# Fitting a minibinder to a plasmid stabilization protein

How can a small protein cover a patch of oily side chains while also satisfying the charges around it? That is the problem posed by this site on a plasmid stabilization protein from Alphaproteobacteria, where a largely helical surface sets leucine, isoleucine and methionine among acidic and basic residues.

Target sequence: MTQKITRSPLAIEDMLDIAQYFGDQNSPQTGERFLDAVAKTERALLKMPKMGVRREYEAASLKAMRMMRVDDFKNYLVFYIPSATGIYTVRVLHGAQDIQALFG

Starting binder, 79 residues: RDPSELRGLVRIASGSPDLRLAVLLVAIRRLRRAGFPDEEILREVARRFGYPDLIEELREIISSSDEEFRSFLEEFERR

Predicted complex (target, then binder):
Amino acid sequence: MTQKITRSPLAIEDMLDIAQYFGDQNSPQTGERFLDAVAKTERALLKMPKMGVRREYEAASLKAMRMMRVDDFKNYLVFYIPSATGIYTVRVLHGAQDIQALFG
Amino acid sequence: RDPSELRGLVRIASGSPDLRLAVLLVAIRRLRRAGFPDEEILREVARRFGYPDLIEELREIISSSDEEFRSFLEEFERR
Repeated sequence: MTQKITRSPLAIEDMLDIAQYFGDQNSPQTGERFLDAVAKTERALLKMPKMGVRREYEAASLKAMRMMRVDDFKNYLVFYIPSATGIYTVRVLHGAQDIQALFG
Repeated sequence: RDPSELRGLVRIASGSPDLRLAVLLVAIRRLRRAGFPDEEILREVARRFGYPDLIEELREIISSSDEEFRSFLEEFERR
């Protein structure tokens, strides 16, 4: 059985928003590095799906949620749900965002 | 419209092999909403991803549904 990373549409929007932010504030290279760092973090989570910190939210579909810091971009978090077939990246958010309001 | 915005976003979208298909779809939709002409977007995508001979094929697909465009990109990656 092949392990896979899948991603919500909102997670992809999150990633591109942040990458554009870094592109605007620093350079396109920094934006590129952010996306690569997210991908690297996701690949590590495939190998160790329970490595992230468990976070429970009210929505039943989100009760298995875990979070992990993006490698090299430590203010950013990957929110994901592990499964038998891989991981599902739900959102990618800055740690200062109102996470409860976004999921609640 | 800043031409460097187009080049920057396409560069960012192509930077991770693991993410590039999903991100490219979203990046193209954003550039179209921002008012960049389809031809400008397609030329940069073809250049960055090595598509110069496929620009006509991309032109046919850029206005298609997200599902059809995603299917095209997935098939392309298998080549």

All structures and binding effects here are computed estimates that only experiments could confirm. Each design is made from, and compared with, the best one so far, called the reference.

## 1. G8R

Q: Should the G8R variant bind the target worse than the starting design?

A: No, it is predicted to bind better. G8, in the binder's first helix, only grazes target P28. Arginine reaches across to lie against target G23 and P28 and forms a salt bridge with D24, which probably explains the gain. Elsewhere, binder S16 picks up a hydrogen bond to target D36. G8R joins the reference.

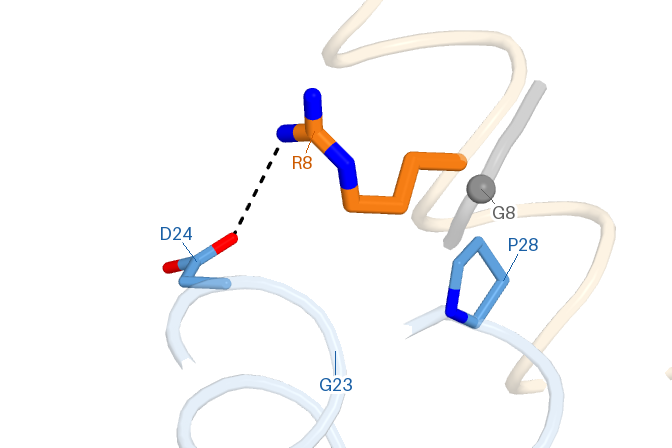
G8R beside target G23, D24 and P28, with the old side chain gray, the new one orange and target residues blue. Throughout, dashed lines are the polar contacts of just the one model drawn; only those that persist from model to model count as bonds in the text.

## 2. S16E/D18P/L19I

Q: Would S16E/D18P/L19I count as an affinity-maturing change?

A: No, predicted affinity erodes sharply, and no reliable bound structure emerges. In the reference, the binder's loop residue S16 hydrogen-bonds to target D36. In the second helix, D18 pairs with target R43, and L19 nestles among target R7, M15, L35, V38 and A39. Glutamate might repel D36, proline cannot make the salt bridge, and isoleucine reshapes a well-surrounded side chain. Any of these could be responsible.

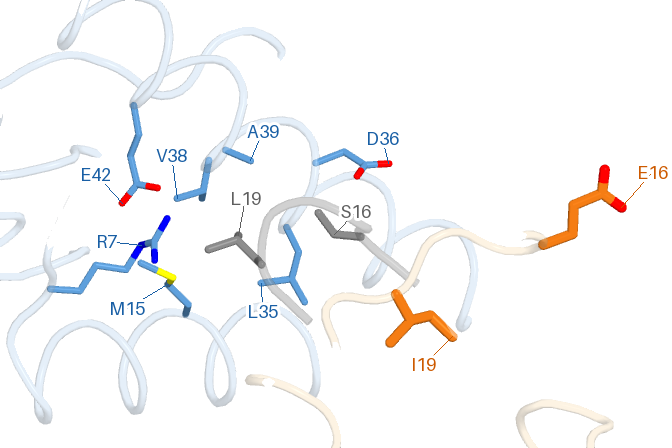
L19I and S16E, laid onto the reference pose, near target M15, L35, D36 and A39.

## 3. I12E/L19Q

Q: Suppose I12E/L19Q were present. Would this become a poorer binder?

A: Yes, a far poorer one by prediction, with no dependable pose. The binder's I12, in the first helix, rests on target A19, P28 and G31, while its L19 covers target M15 and L35. Both mutations put polar groups against largely nonpolar surface, where they would probably shed water without finding partners.

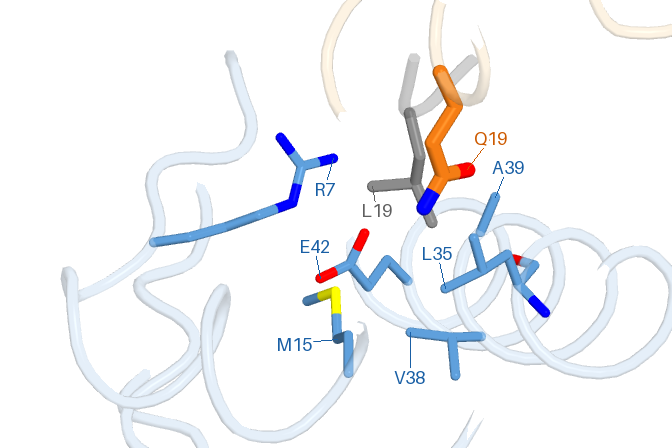
L19Q, laid onto the reference pose, among target R7, M15, L35, V38 and A39.

## 4. G15A/P17D/L19F/R30M

Q: How does G15A/P17D/L19F/R30M alter recognition of the target?

A: Predicted recognition worsens greatly, and the binding mode becomes uncertain. Binder G15 and P17 only brush target E32 and D36, respectively, but the other two positions are heavily engaged. Phenylalanine may crowd the space L19 fills, and methionine cannot reproduce the salt bridges from binder R30 to target E13 and D17. The four effects cannot be separated.

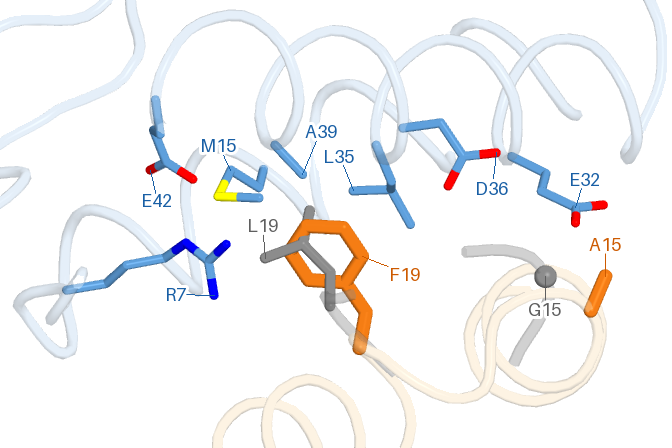
L19F and G15A near target M15, E32, L35 and A39.

## 5. R30Q

Q: What is the call on R30Q: keep, cut or indifferent?

A: Cut; predicted binding is far worse, without a trustworthy pose. From the binder's second helix, R30 forms salt bridges with target E13 and D17, hydrogen-bonds to the E13 backbone and Q20, and lies against L16. Glutamine can donate hydrogen bonds but is shorter and neutral. Since this mutation stands alone, it suggests that arginine's charge and reach matter here.

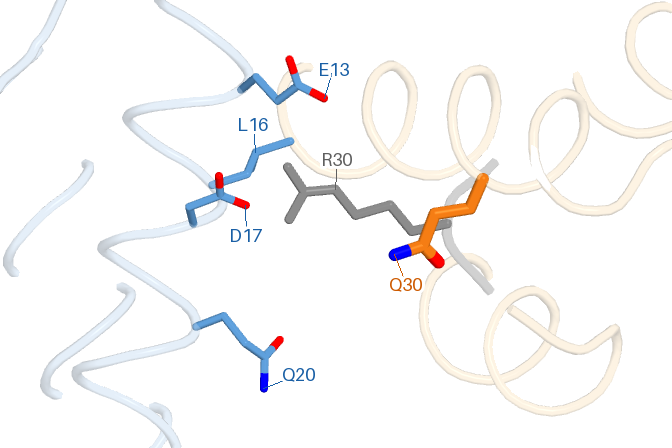
R30Q beside target E13, L16, D17 and Q20.

## 6. S16V/D18E/R70F

Q: Should S16V/D18E/R70F bind worse than the reference?

A: No, it should bind better, according to the prediction. Binder V16 gives up serine's hydrogen bond but still sits against target L35 and D36. The longer E18 preserves the salt bridge to target R43. In the fifth helix, where R70 has no lasting target contact, phenylalanine settles on target P9. Extra nonpolar contact plausibly helps, though no one mutation can be credited. All three are carried forward.

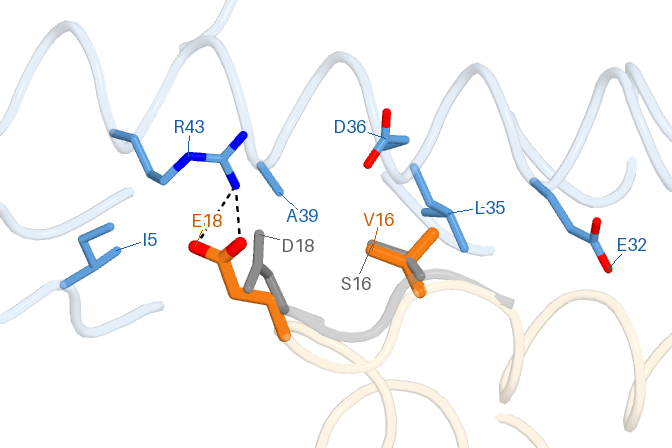
S16V and D18E near target L35, D36, A39 and R43.

## 7. V16N/R30L/E74W/E77R

Q: Is V16N/R30L/E74W/E77R expected to mature affinity?

A: No, computed affinity falls steeply, and the complex cannot be placed with confidence. Leucine strips the charge from binder position 30, which may be enough, given R30Q. Asparagine also puts a polar group beside target L35, and E77R turns a salt-bridge partner of target R7 into a like charge. Binder E74 has no stable target contact to lose.

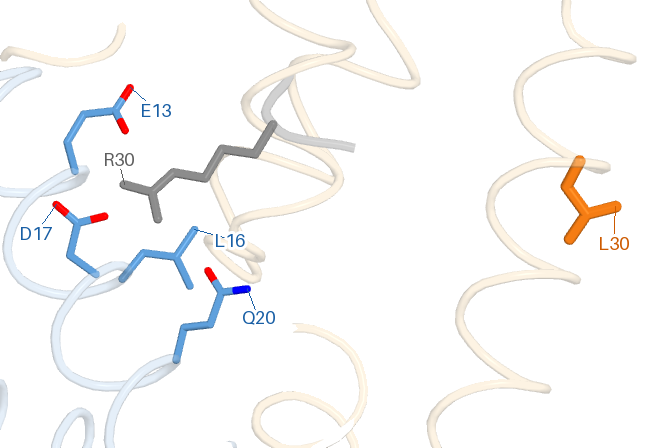
R30L, laid onto the reference pose, beside target E13, L16, D17 and Q20.

## 8. E18K/V26L/A27L/R30N

Q: With E18K/V26L/A27L/R30N present, would the binder be poorer?

A: Yes, it is predicted to be much poorer, with no convincing pose. All four mutations lie in the binder's second helix. Lysine would face target R43 with the same charge, and asparagine cannot replace R30's salt bridges. The leucines add bulk where V26 already meets target I12, E13 and L16 and where A27 skims L16, so crowding may contribute.

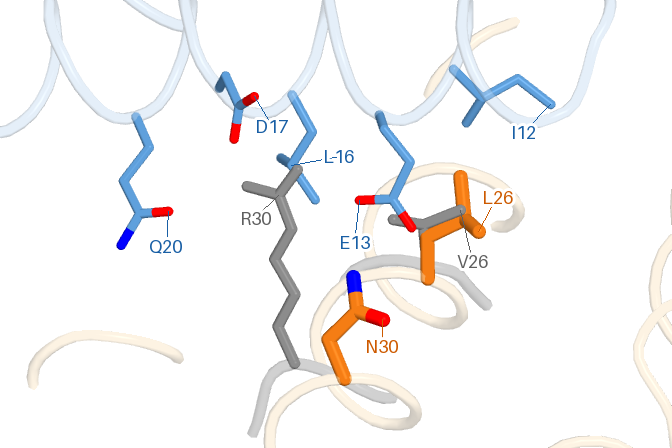
R30N and V26L, laid onto the reference pose, near target I12, E13, L16 and D17.

## 9. R8A/A27G

Q: What does R8A/A27G do to recognition?

A: Modelled recognition becomes far worse, leaving the pose in doubt. Alanine at binder position 8 cannot bridge to target D24, while glycine at 27 may loosen the second helix near target L16. The starting design manages without R8, so losing that bridge is probably only part of the explanation.

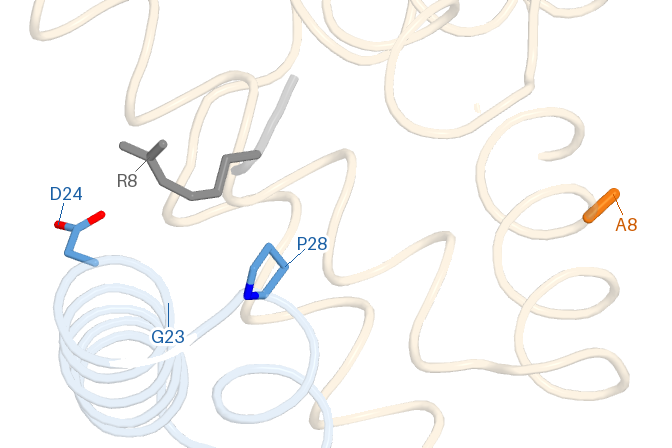
R8A, laid onto the reference pose, beside target G23, D24 and P28.

## 10. G15S/E77L

Q: Keep, cut or indifferent on G15S/E77L?

A: Keep; predicted binding improves. At the end of the binder's first helix, serine rests against target E32, which glycine hardly reaches, and binder R11 also packs against E32. Leucine at 77 surrenders the salt bridge to target R7 and makes no persistent contact in its place. Closer packing at E32 may help, but the contacts leave leucine's role unexplained. Both mutations enter the reference.

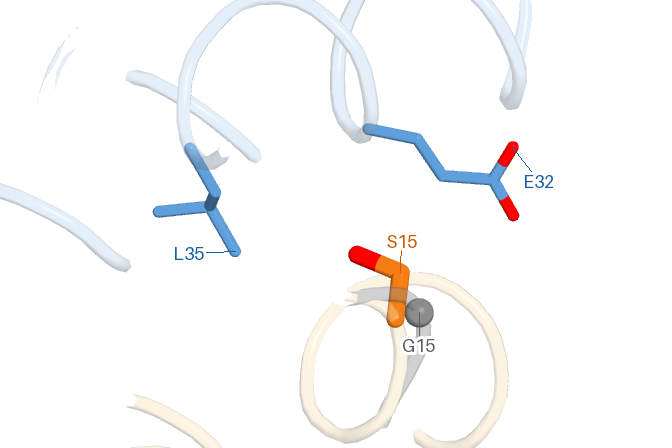
G15S beside target E32 and L35.

## 11. A22S

Q: Should the A22S variant bind worse than the reference?

A: No, its predicted binding is about the same. In the binder's second helix, serine touches target I12 just as alanine does, so either small side chain seems to fit. Binder E18 loses a contact with target A39 at no evident cost. The reference stays as it is.

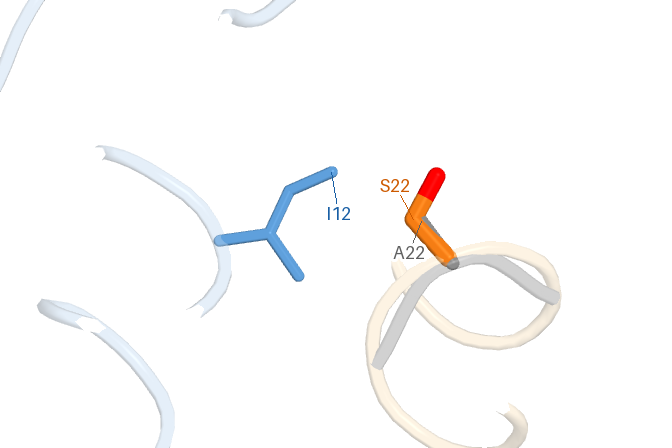
A22S beside target I12.

## 12. S15T/A22N/A27F

Q: Would S15T/A22N/A27F be an affinity-maturing change?

A: No, predicted affinity drops greatly, and no credible pose is found. Each mutation enlarges a small binder residue close to the target: S15 by E32, A22 by I12 and A27 by L16. The added bulk may hold the helices apart, though which position objects is unknown.

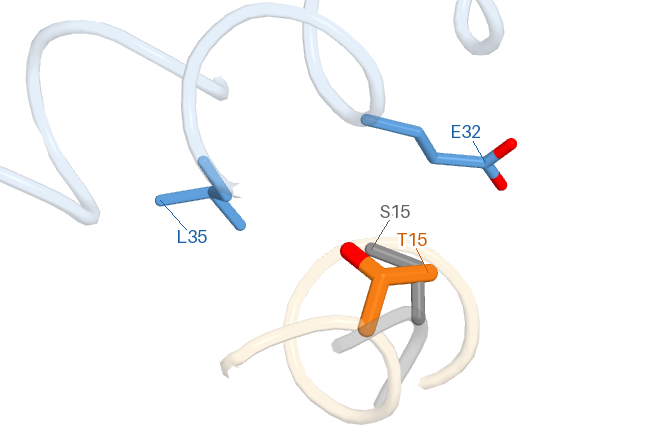
S15T beside target E32 and L35.

## 13. A22S/V23L/V26A/L54Y

Q: Suppose the binder carried A22S/V23L/V26A/L54Y. Would it be poorer?

A: No, it is predicted to be about as good as before. Binder V23 meets only target L16, whereas leucine also reaches target I12 and L35. Alanine at 26, however, largely withdraws from target I12 and L16, so gain and loss may cancel. Binder S22 still touches target I12, and neither residue at position 54, in the fourth helix, engages the target. The reference is unchanged.

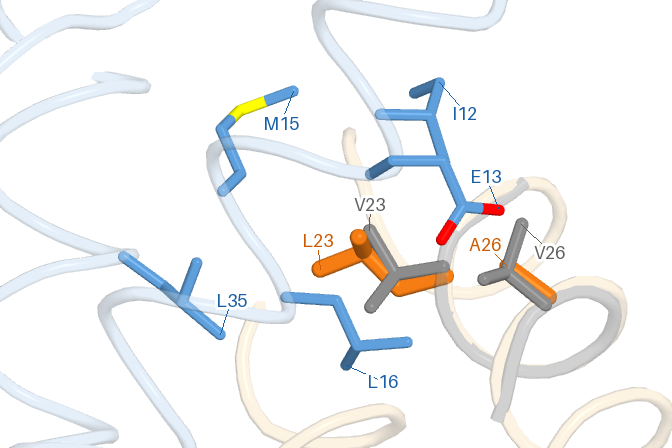
V23L and V26A near target I12, E13, L16 and L35.

## 14. A22S/V23L/P52S/L58F

Q: How does A22S/V23L/P52S/L58F change recognition?

A: Predicted recognition improves. Binder L23 spans target L16 and L35, this time with V26 intact, and S22 stays against target I12. Near the binder's tail, L77 now lies on target P9 and I12, and the R79 backbone hydrogen-bonds to target K4. Fuller packing is a likely reason, although P52S in a loop and L58F in the fourth helix, neither in steady contact with the target, could act indirectly. All four are carried forward.

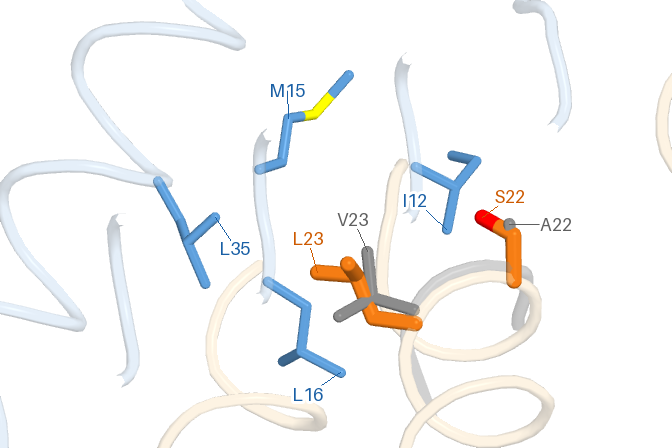
V23L and A22S near target I12, M15, L16 and L35.

## 15. L23I/L77F

Q: What is the call on L23I/L77F?

A: Cut; predicted binding worsens. Isoleucine at binder position 23 keeps target L16 and L35 and even adds M15. Phenylalanine at 77, however, loses leucine's hold on target P9 and I12, and the binder's hydrogen bond to target K4 disappears. The loosened tail is a plausible cause, though isoleucine may also fit less comfortably.

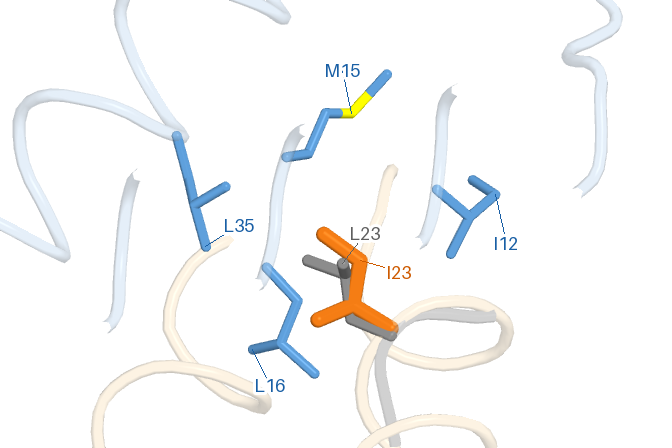
L23I among target I12, M15, L16 and L35.

## 16. V26A

Q: Should the V26A variant bind worse than the reference?

A: Yes, it is predicted to bind worse. Binder V26 sits firmly against target I12, E13 and L16, which alanine scarcely reaches. Binder L23 trades target L16 for I12, and L77 lets go of target P9 and I12. New contacts from binder A27 to target L16 and from R30 to target Q20 apparently fail to compensate. Valine seems to fill a space that supports the packing around it.

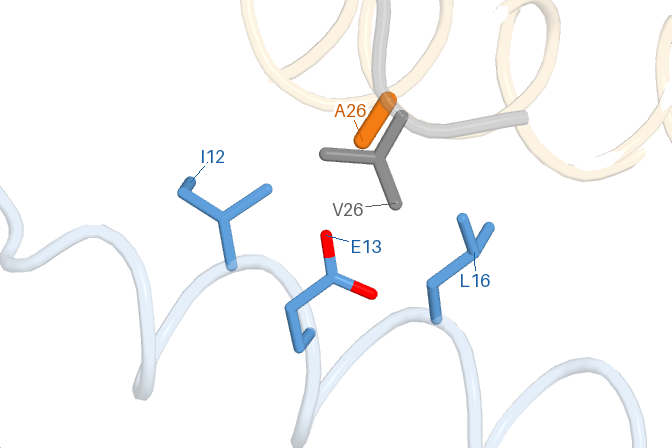
V26A beside target I12, E13 and L16.

## What this target wants from a binder

Design 14 is the best overall and is predicted to bind far better than the start, with a confidently modelled interface. It carries G8R/G15S/S16V/D18E/A22S/V23L/P52S/L58F/R70F/E77L.

Final sequence: RDPSELRRLVRIASSVPELRLSLLLVAIRRLRRAGFPDEEILREVARRFGYSDLIEEFREIISSSDEEFFSFLEEFLRR

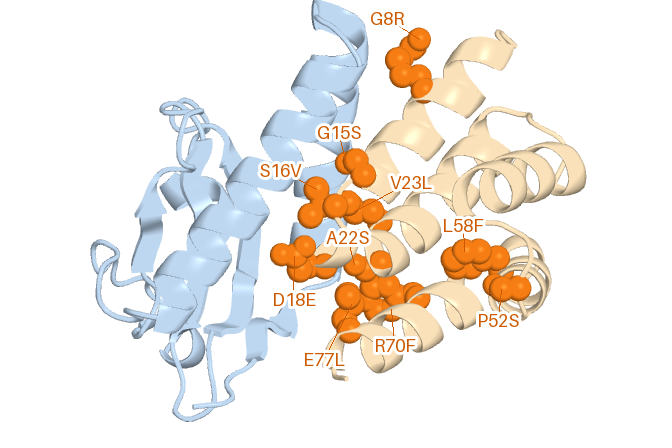
The final complex, with the target pale blue, the binder pale orange and side chains that differ from the start as orange spheres.

The predictions favor a core of medium-sized aliphatic side chains. Binder L9, I12, V16, L19, L23 and V26 cover the surface formed by target I12, M15, L16, A19, P28 and L35, while binder F70, L73 and L77 gather on target P9.

Around that core, they favor complementary charges: binder R30 for target E13 and D17, R8 for target D24, R11 for target E32, and an acid at binder position 18 for target R43. Small residues suit binder positions 15, 22 and 27, with serine at 15, serine or alanine at 22, and alanine at 27.

The clearest things to avoid are losing R30 and trimming V26, each tested by a single mutation. Polar residues in place of binder I12 or L19, other shapes at 19, a positive charge at 18 and extra bulk at the small positions also accompany poorer predicted binding, though only in combination with other mutations.